Design review of a minibinder against a bacterial cyclophilin-like domain-containing protein

The target is a bacterial cyclophilin-like domain-containing protein: MKNIIKIVLSLVMCFFLWGCQNQTEPNRTSTTQTQDHQETVEQDVTSKESKKISVTSNGQITIFELNDSQAANSLYEQLPLTIEVENYSDNEKIFYPPVDLTMTDAVSANAVTGTLAYYEPWTDVVMFYEDFGSASGLYELGQAISGSEYIEDMSGTIEIEVYLE

The starting design is an 85-residue minibinder: MAVLTAEEERKLLYNARRLPPAAFLERYDAVLRRFVEEGRGGETVDEVAYEYQMRFARAYKARKRRGLPVNVETTDELLEEVLAQ

Predicted complex (target, then binder):
């Protein structure tokens, strides 16, 4: 169990105080108006519905809502996939998309149960079924919005598809 | 040498479970231990784990692309490739 040797880092903890960061508020803002366009286009060009995917395993379906990252979009564009899922450790189900995801605007994950993430070193997509946190190289793709309780039991071949509501 | 938490150990051993059995896990720990002992200083366990995961995945993919086996008998060769990156 403890076959890991204690690294004697003298943690010279350099406590440099960096101010706590607040977010700035991005508030409100945009008040776009495009008058005539409003009717045509809804001026509102933000009818961005989030993209969703389904993962079916053994007749059970988990739905993930993807974020807007290029990594998440590059997974979406590879669907549908019929692919093997593997368990890793006691908190992850993973699969390897056939094409590596695009990482240019990837956002670090702070993974909890139901998080969909990408682990850059091994180019695998991860579905968490327990809380984990963060690690270098682990980026968020989205989060389960239903069926997260099915992740732990995924096995064998899974089907991953675009989910249209 | 520091004692890794269970979570840190899990991250470091992430890919080892896809390749060779327990003998590789023991050597991967030895690679990490040697890396720290050689005085890289300043790096966190997370940064070391990330670097070794990148090297290990790279070596594994390179061997698979060449049609070479990755198993217990090839563990020493794979570790040498990891250390040479």
């Amino acid at each position: 169990m403890k076959n890991i040797i204690k690294i004697v880092l003298s943690l010279v903890m350099c406590f440099f105080l960096w101010g706590c960061q607040n977010q700035t508020e991005p508030n409100r803002t945009s008040t776009t108006q495009t008058q005539d366009h409003q009717e045509t286009v809804e001026q509102d060009v933000t009818s961005k519905e989030s993209k969703k995917i389904s993962v079916t395993s053994n007749g059970q379906i988990t739905i993930f809502e993807l974020n807007d990252s290029q990594a998440a979009n590059s997974l979406y564009e590879q669907l549908p996939l019929t692919i093997e899922v593997e368990n890793y450790s006691d908190n992850e189900k993973i699969f390897y998309p056939p094409v590596d995801l695009t990482m240019t605007d990837a956002v670090s994950a702070n993974a909890v149960t139901g998080t969909l993430a990408y682990y850059e070193p091994w180019t695998d997509v991860v579905m968490f079924y327990e809380d984990f946190g963060s690690a270098s190289g682990l980026y968020e793709l989205g989060q389960a919005i239903s069926g997260s309780e099915y992740i732990e039991d995924m096995s064998g071949t899974i089907e991953i598809e675009v989910y249209l509501e | 040498m520091a004692v890794l938490t269970a979570e840190e150990e899990r991250k470091l051993l992430y890919n080892a479970r896809r390749l060779p059995p327990a003998a590789f896990l023991e050597r991967y720990d030895a690679v990490l231990r040697r890396f720290v002992e050689e005085g890289r200083g300043g790096e966190t366990v997370d940064e070391v784990a990330y670097e070794y995961q990148m090297r290990f995945a790279r070596a594994y993919k390179a061997r698979k692309r060449r049609g070479l086996p990755v198993n217990v008998e090839t563990t020493d060769e794979l570790l040498e490739e990891v250390l040479a990156q």

All structures and outcomes described here are computed predictions, and none has been measured in the laboratory.

Round 1 applies N15H+F24Q+D76A to the starting binder, and predicted binding is much stronger. On helix 1, N15 only grazes target W122, whereas H15 rests against target Y119 and hydrogen bonds to it. The binder shifts, bringing its Y14 against target F128, A135 and L138. Positions 24 and 76 make no lasting contact before or after, so the histidine is the likeliest contributor, though it is not tested alone. This design becomes the template, the best so far and the base for further mutations.

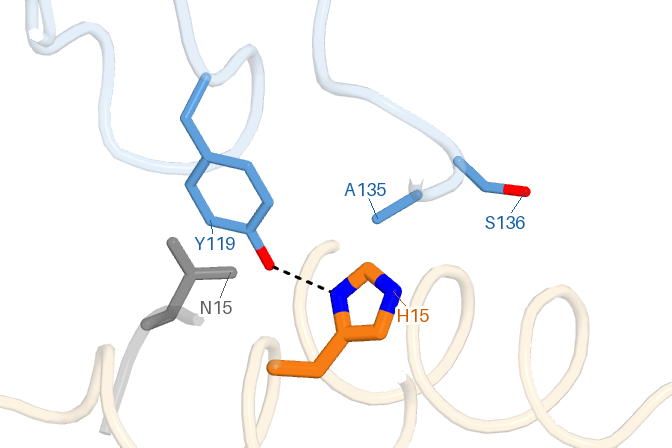
N15H is shown with target Y119, A135 and S136, with the old side chain gray, the new one orange and target residues blue. In every panel, a dashed line is a polar contact in that particular model; only those that persist from model to model count as bonds in the text.

In round 2, A2L+Q53E improves the modelled interface. On helix 3, Q53 touches only target P121, while E53 also lies against target W122 and hydrogen bonds to it, plausibly because a carboxylate is a good acceptor for the indole NH. Loop position 2 stays free. As the pose adjusts, binder L13 reaches target L9 and binder Y14 leaves target F128. Both mutations enter the template.

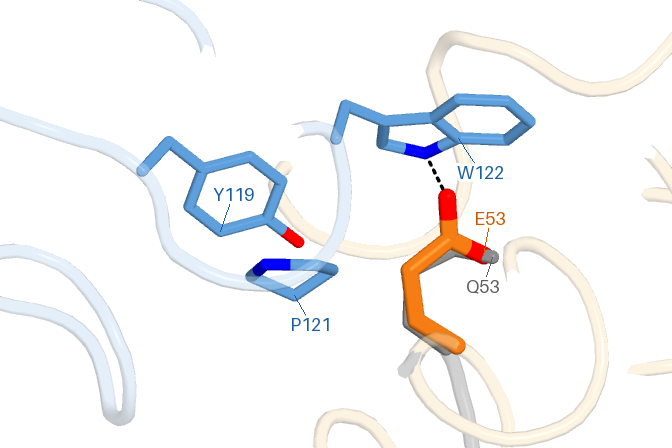
Q53E is shown with target Y119, P121 and W122.

Round 3 tries E9V+R10Y+K11L, which is predicted to be highly damaging. In the template, R10 lies against target F132 and hydrogen bonds to its backbone, while its helix 1 neighbors hardly reach the target. The variant cannot be placed reliably, so loss of that bond is only a possible cause. The template stays.

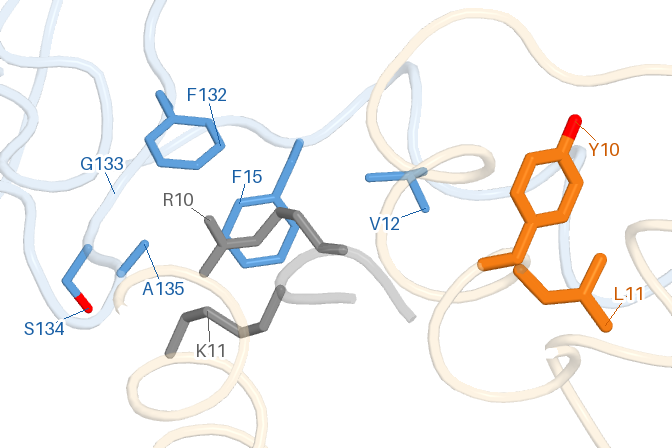
R10Y and K11L are shown with target V12, F15 and F132 through A135.

With R18M+D46V+E53V in round 4, predicted affinity decreases sharply. The mutations remove binder R18's salt bridge to target D124, binder D46's hydrogen bonds to target S136 and binder E53's to target W122. Hydrophobic side chains cannot replace these polar links, but no dependable pose emerges to show which loss matters. None is kept.

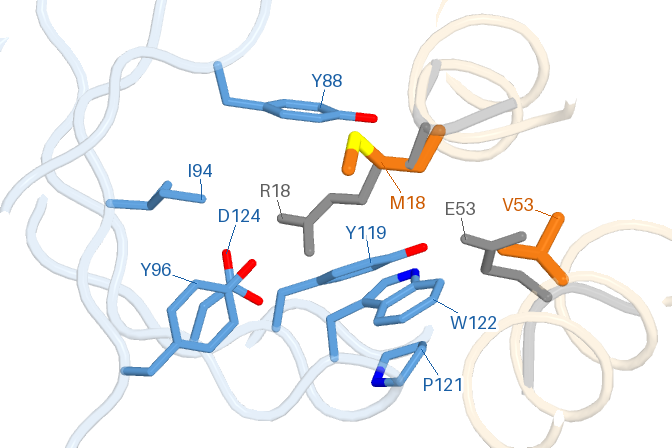
R18M and E53V are shown with target Y88, P121, W122 and D124.

Round 5 introduces Y14W+R17I, and predicted binding is far weaker. W14 retains the tyrosine's hydrogen bond to target E92 but no longer nestles against target E92 or L138. I17 touches target Y88 and S89, giving up the arginine's salt bridge to target E92. The binder moves and its R10 loses the bond to target F132, suggesting that the larger ring fits awkwardly. The template is retained.

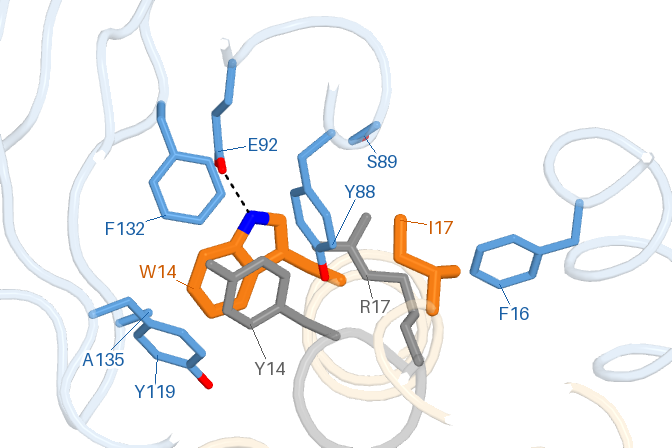
Y14W and R17I are shown with target Y88, S89, E92, Y119 and F132.

In round 6, E9V+R10V+Y28E greatly reduces predicted binding and is set aside. Binder R10 again loses the side chain that engages target F132, and a charge replaces the helix 2 ring that rests on target I5. No trustworthy pose results. The parallel with round 3 points to R10, although both variants also carry E9V.

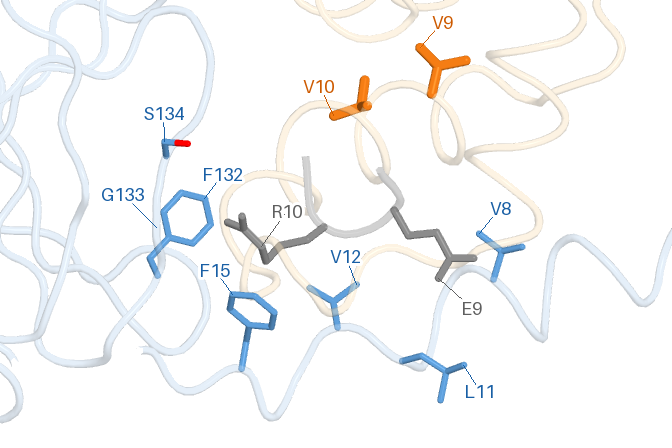
R10V and E9V are shown with target V8, V12 and F132.

Round 7 makes Y14I+R18E+E47H, and the modelled interface deteriorates severely. I14 still touches target F132 and L138 but loses target E92, Y119 and A135. E18 abandons the arginine's contacts with target Y88, W122 and D124, perhaps repelled by the aspartate. Binder position 47 goes from marginal contact to none. The template stands.

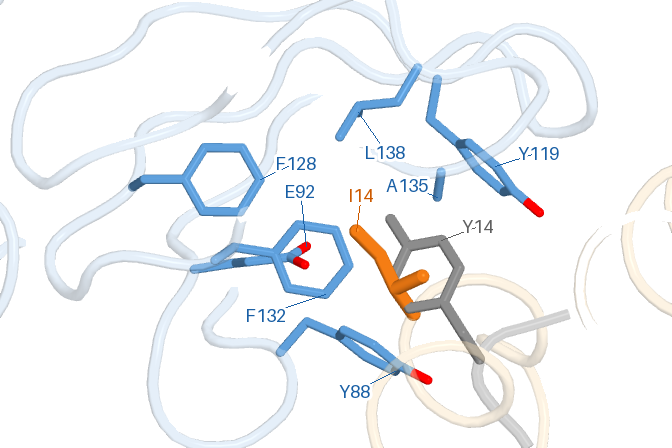
Y14I is shown with target E92, Y119, F132, A135 and L138.

D46S+E47Q+Y60E, in round 8, is predicted to be very damaging. In the template's helix 3, D46 hydrogen bonds to both the backbone and side chain of target S136, and binder Y60 leans on target W122. Serine may be too short for the first role and glutamate too polar for the second, but the variant has no reliable pose to confirm this. It is dropped.

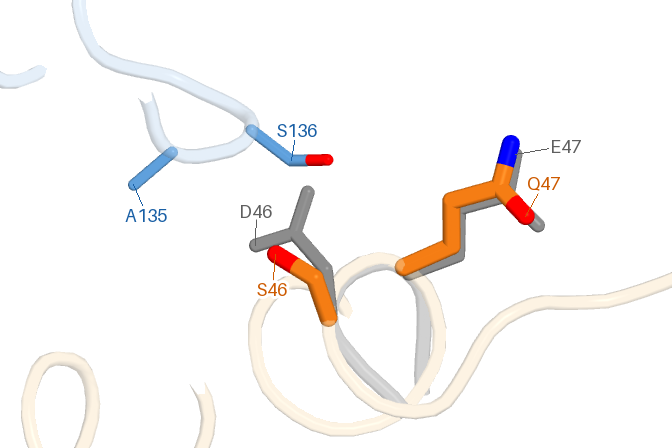
D46S and E47Q are shown with target A135 and S136.

Round 9 tests E7D+K11F+Y50W, and predicted affinity falls steeply. Binder Y50 lies across target P121, S136 and G137 and hydrogen bonds to target E120, while binder E7 and K11 make little or no contact. Tryptophan is bulkier and lacks the hydroxyl, a tentative explanation because the variant's placement is uncertain. Nothing carries forward.

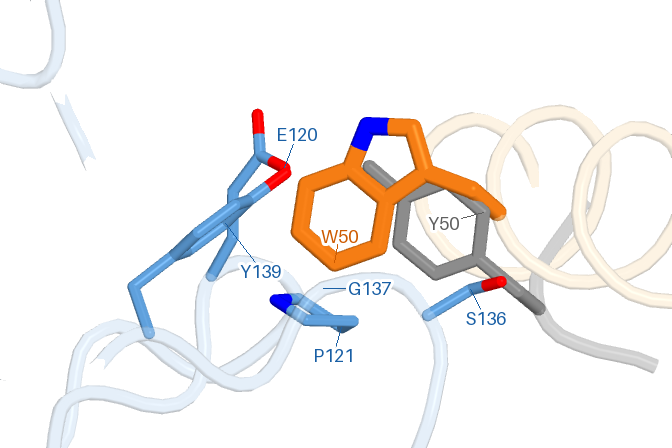
Y50W is shown with target E120, P121, S136 and G137.

In round 10, E9D+Y14E+E47D makes predicted binding much weaker, leaving the template as it is. Two mutations merely shorten peripheral acids. The other replaces the binder ring lodged among target Y119, F132, A135 and L138 with a negative charge that would sit near target E92. That seems the likely problem, though no convincing pose is found.

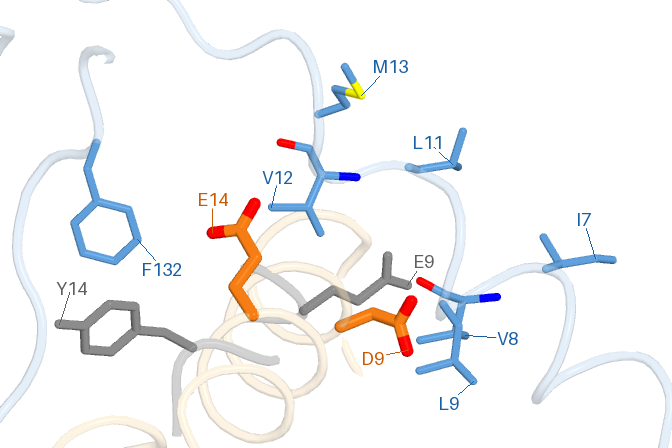
Y14E and E9D are shown with target V8, V12 and F132.

Round 11 brings E7F+R18F+E47Y, and predicted binding is greatly reduced. F18 keeps the contact with target W122 but loses target Y88 and the salt bridge to target D124. The new rings at binder positions 7 and 47 gain nothing. Packing alone apparently cannot stand in for the arginine, and the variant is discarded.

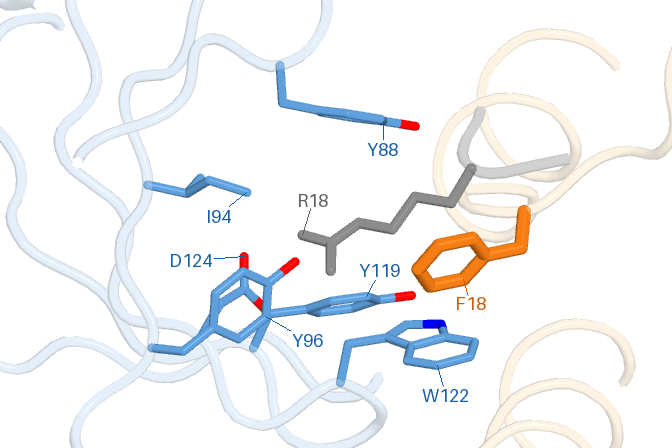
R18F is shown with target Y88, Y96, W122 and D124.

With R17G+R27F+K64A in round 12, predicted affinity increases. G17 only brushes target Y88, losing the arginine's backbone hydrogen bond there and its salt bridge to target E92. Binder positions 27 and 64 remain out of contact. In the shifted pose, binder E53 gains a hydrogen bond to target Y119, while some packing against target L9, L138 and W122 disappears. These contacts do not readily explain the gain. All three mutations join the template.

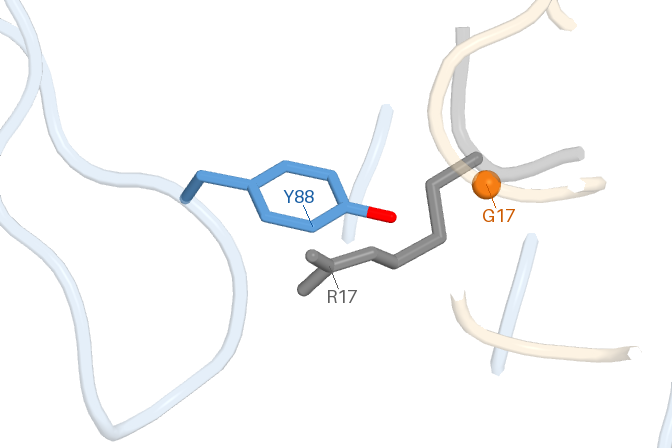
R17G is shown with target Y88.

Round 13 applies Q24W+A57W, and the modelled interface deteriorates markedly. W24 loses the glutamine's contact with target W18. Binder A57 sits against target P121 and W122, whereas W57 touches only the latter. Target W122 also loses its hydrogen bond with binder E53 and its contact with binder F56, suggesting that the added bulk displaces helix 3. Neither mutation is kept.

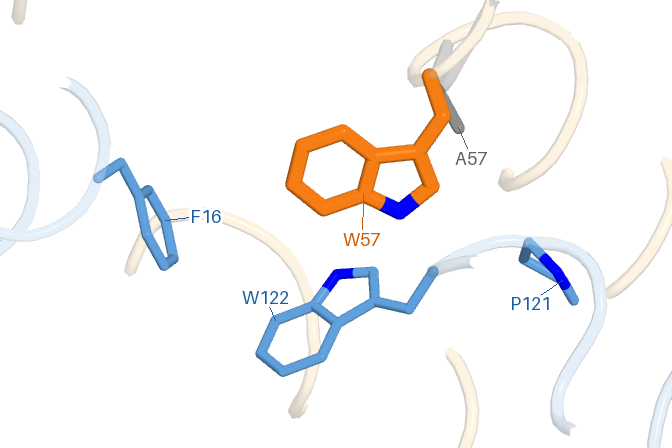
A57W is shown with target F16, P121 and W122.

In round 14, L25W+A57L gives far weaker predicted binding. Binder position 25 trades target F15 for M13. L57 still reaches target P121 and W122, but its neighbors E53, M54 and F56 lose packing against target P121, E120 and W122, respectively. Crowding at position 57 would explain both this round and the previous one, though neither isolates it. The template holds.

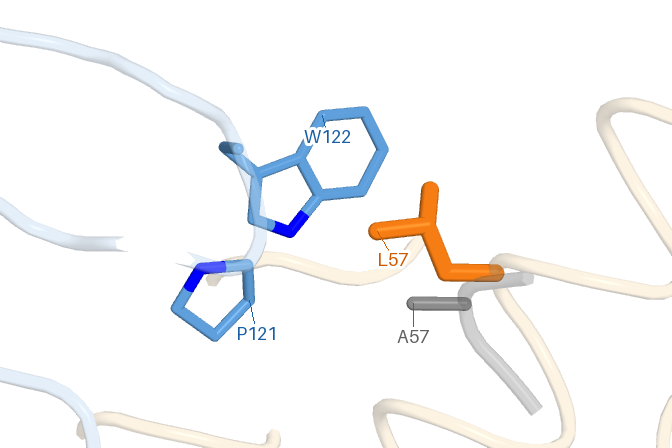
A57L is shown with target P121 and W122.

Round 15 swaps charges with E9K+K11E, and predicted binding is reduced. K9 picks up a contact with target F15, but E11 loses the hydrogen bond that the template's lysine makes to target S134. The new contact may not compensate for that bond, and the swap is not adopted.

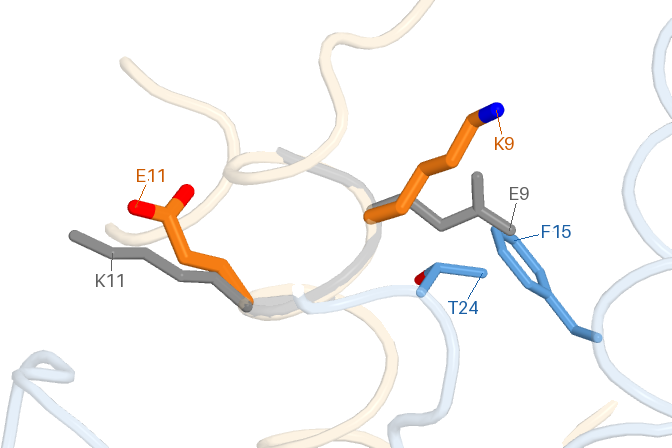
E9K and K11E are shown with target F15 and T24.

Round 16 tries L25E+D29E+R58E, and predicted binding is essentially unchanged. E25 gives up the leucine's contact with target F15, which therefore seems dispensable. Binder positions 29 and 58 have no persistent contact in either design. The template remains in place.

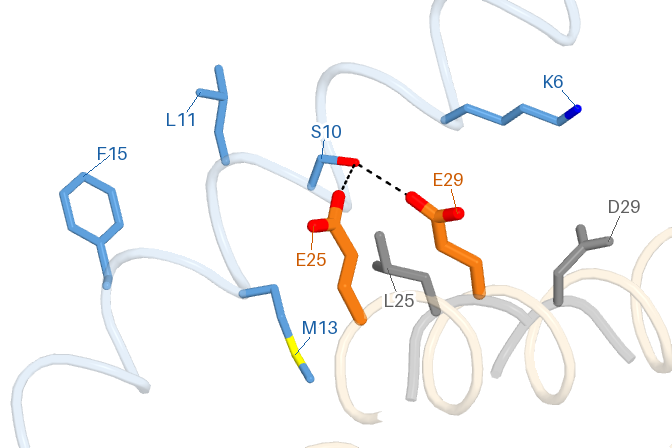
L25E and D29E are shown with target K6, S10, L11, M13 and F15.

The best design overall comes from round 12, carries A2L+N15H+R17G+F24Q+R27F+Q53E+K64A+D76A, and has a confidently modelled interface with much stronger predicted binding than the start: MLVLTAEEERKLLYHAGRLPPAAQLEFYDAVLRRFVEEGRGGETVDEVAYEYEMRFARAYKARARRGLPVNVETTAELLEEVLAQ

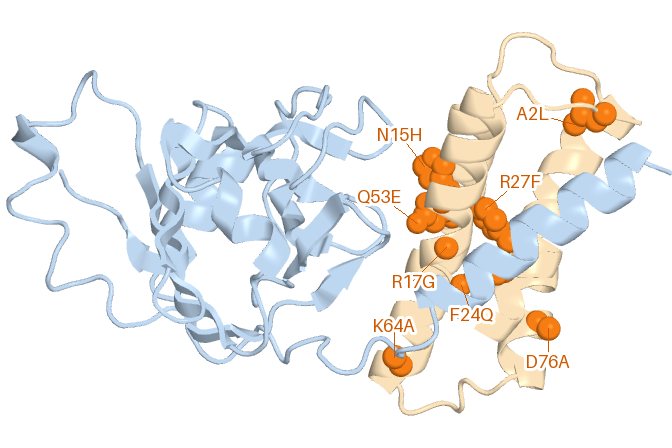
The final complex is shown with the target pale blue, the binder pale orange and side chains that differ from the start as orange spheres.

The predictions favor a binder that holds this target mainly through helices 1 and 3, although individual roles are inferred because every round combines mutations. On helix 1, they favor tyrosine at 14, packed among target Y88, Y119, F132 and A135 and bonded to target E92. Beside it, they favor histidine at 15 to bond with target Y119, and arginine at 18 to lie among the target's aromatic rings and pair with its D124. Long basic side chains at binder positions 10 and 11 suit the target loop at F132 and S134.

On helix 3, the preferred residues are aspartate at 46 for target S136, tyrosine at 50 for target E120 and P121, and glutamate at 53 for target Y119 and W122. A small alanine at 57 appears to let binder F56 and Y60 close around that tryptophan. Binder position 17 does not need its arginine, and positions 25, 29 and 58 tolerate glutamate. The predictions argue against adding bulk at 57, replacing the tyrosines at 14 and 50 even with tryptophan, or removing the charged side chains at 10, 18 and 46.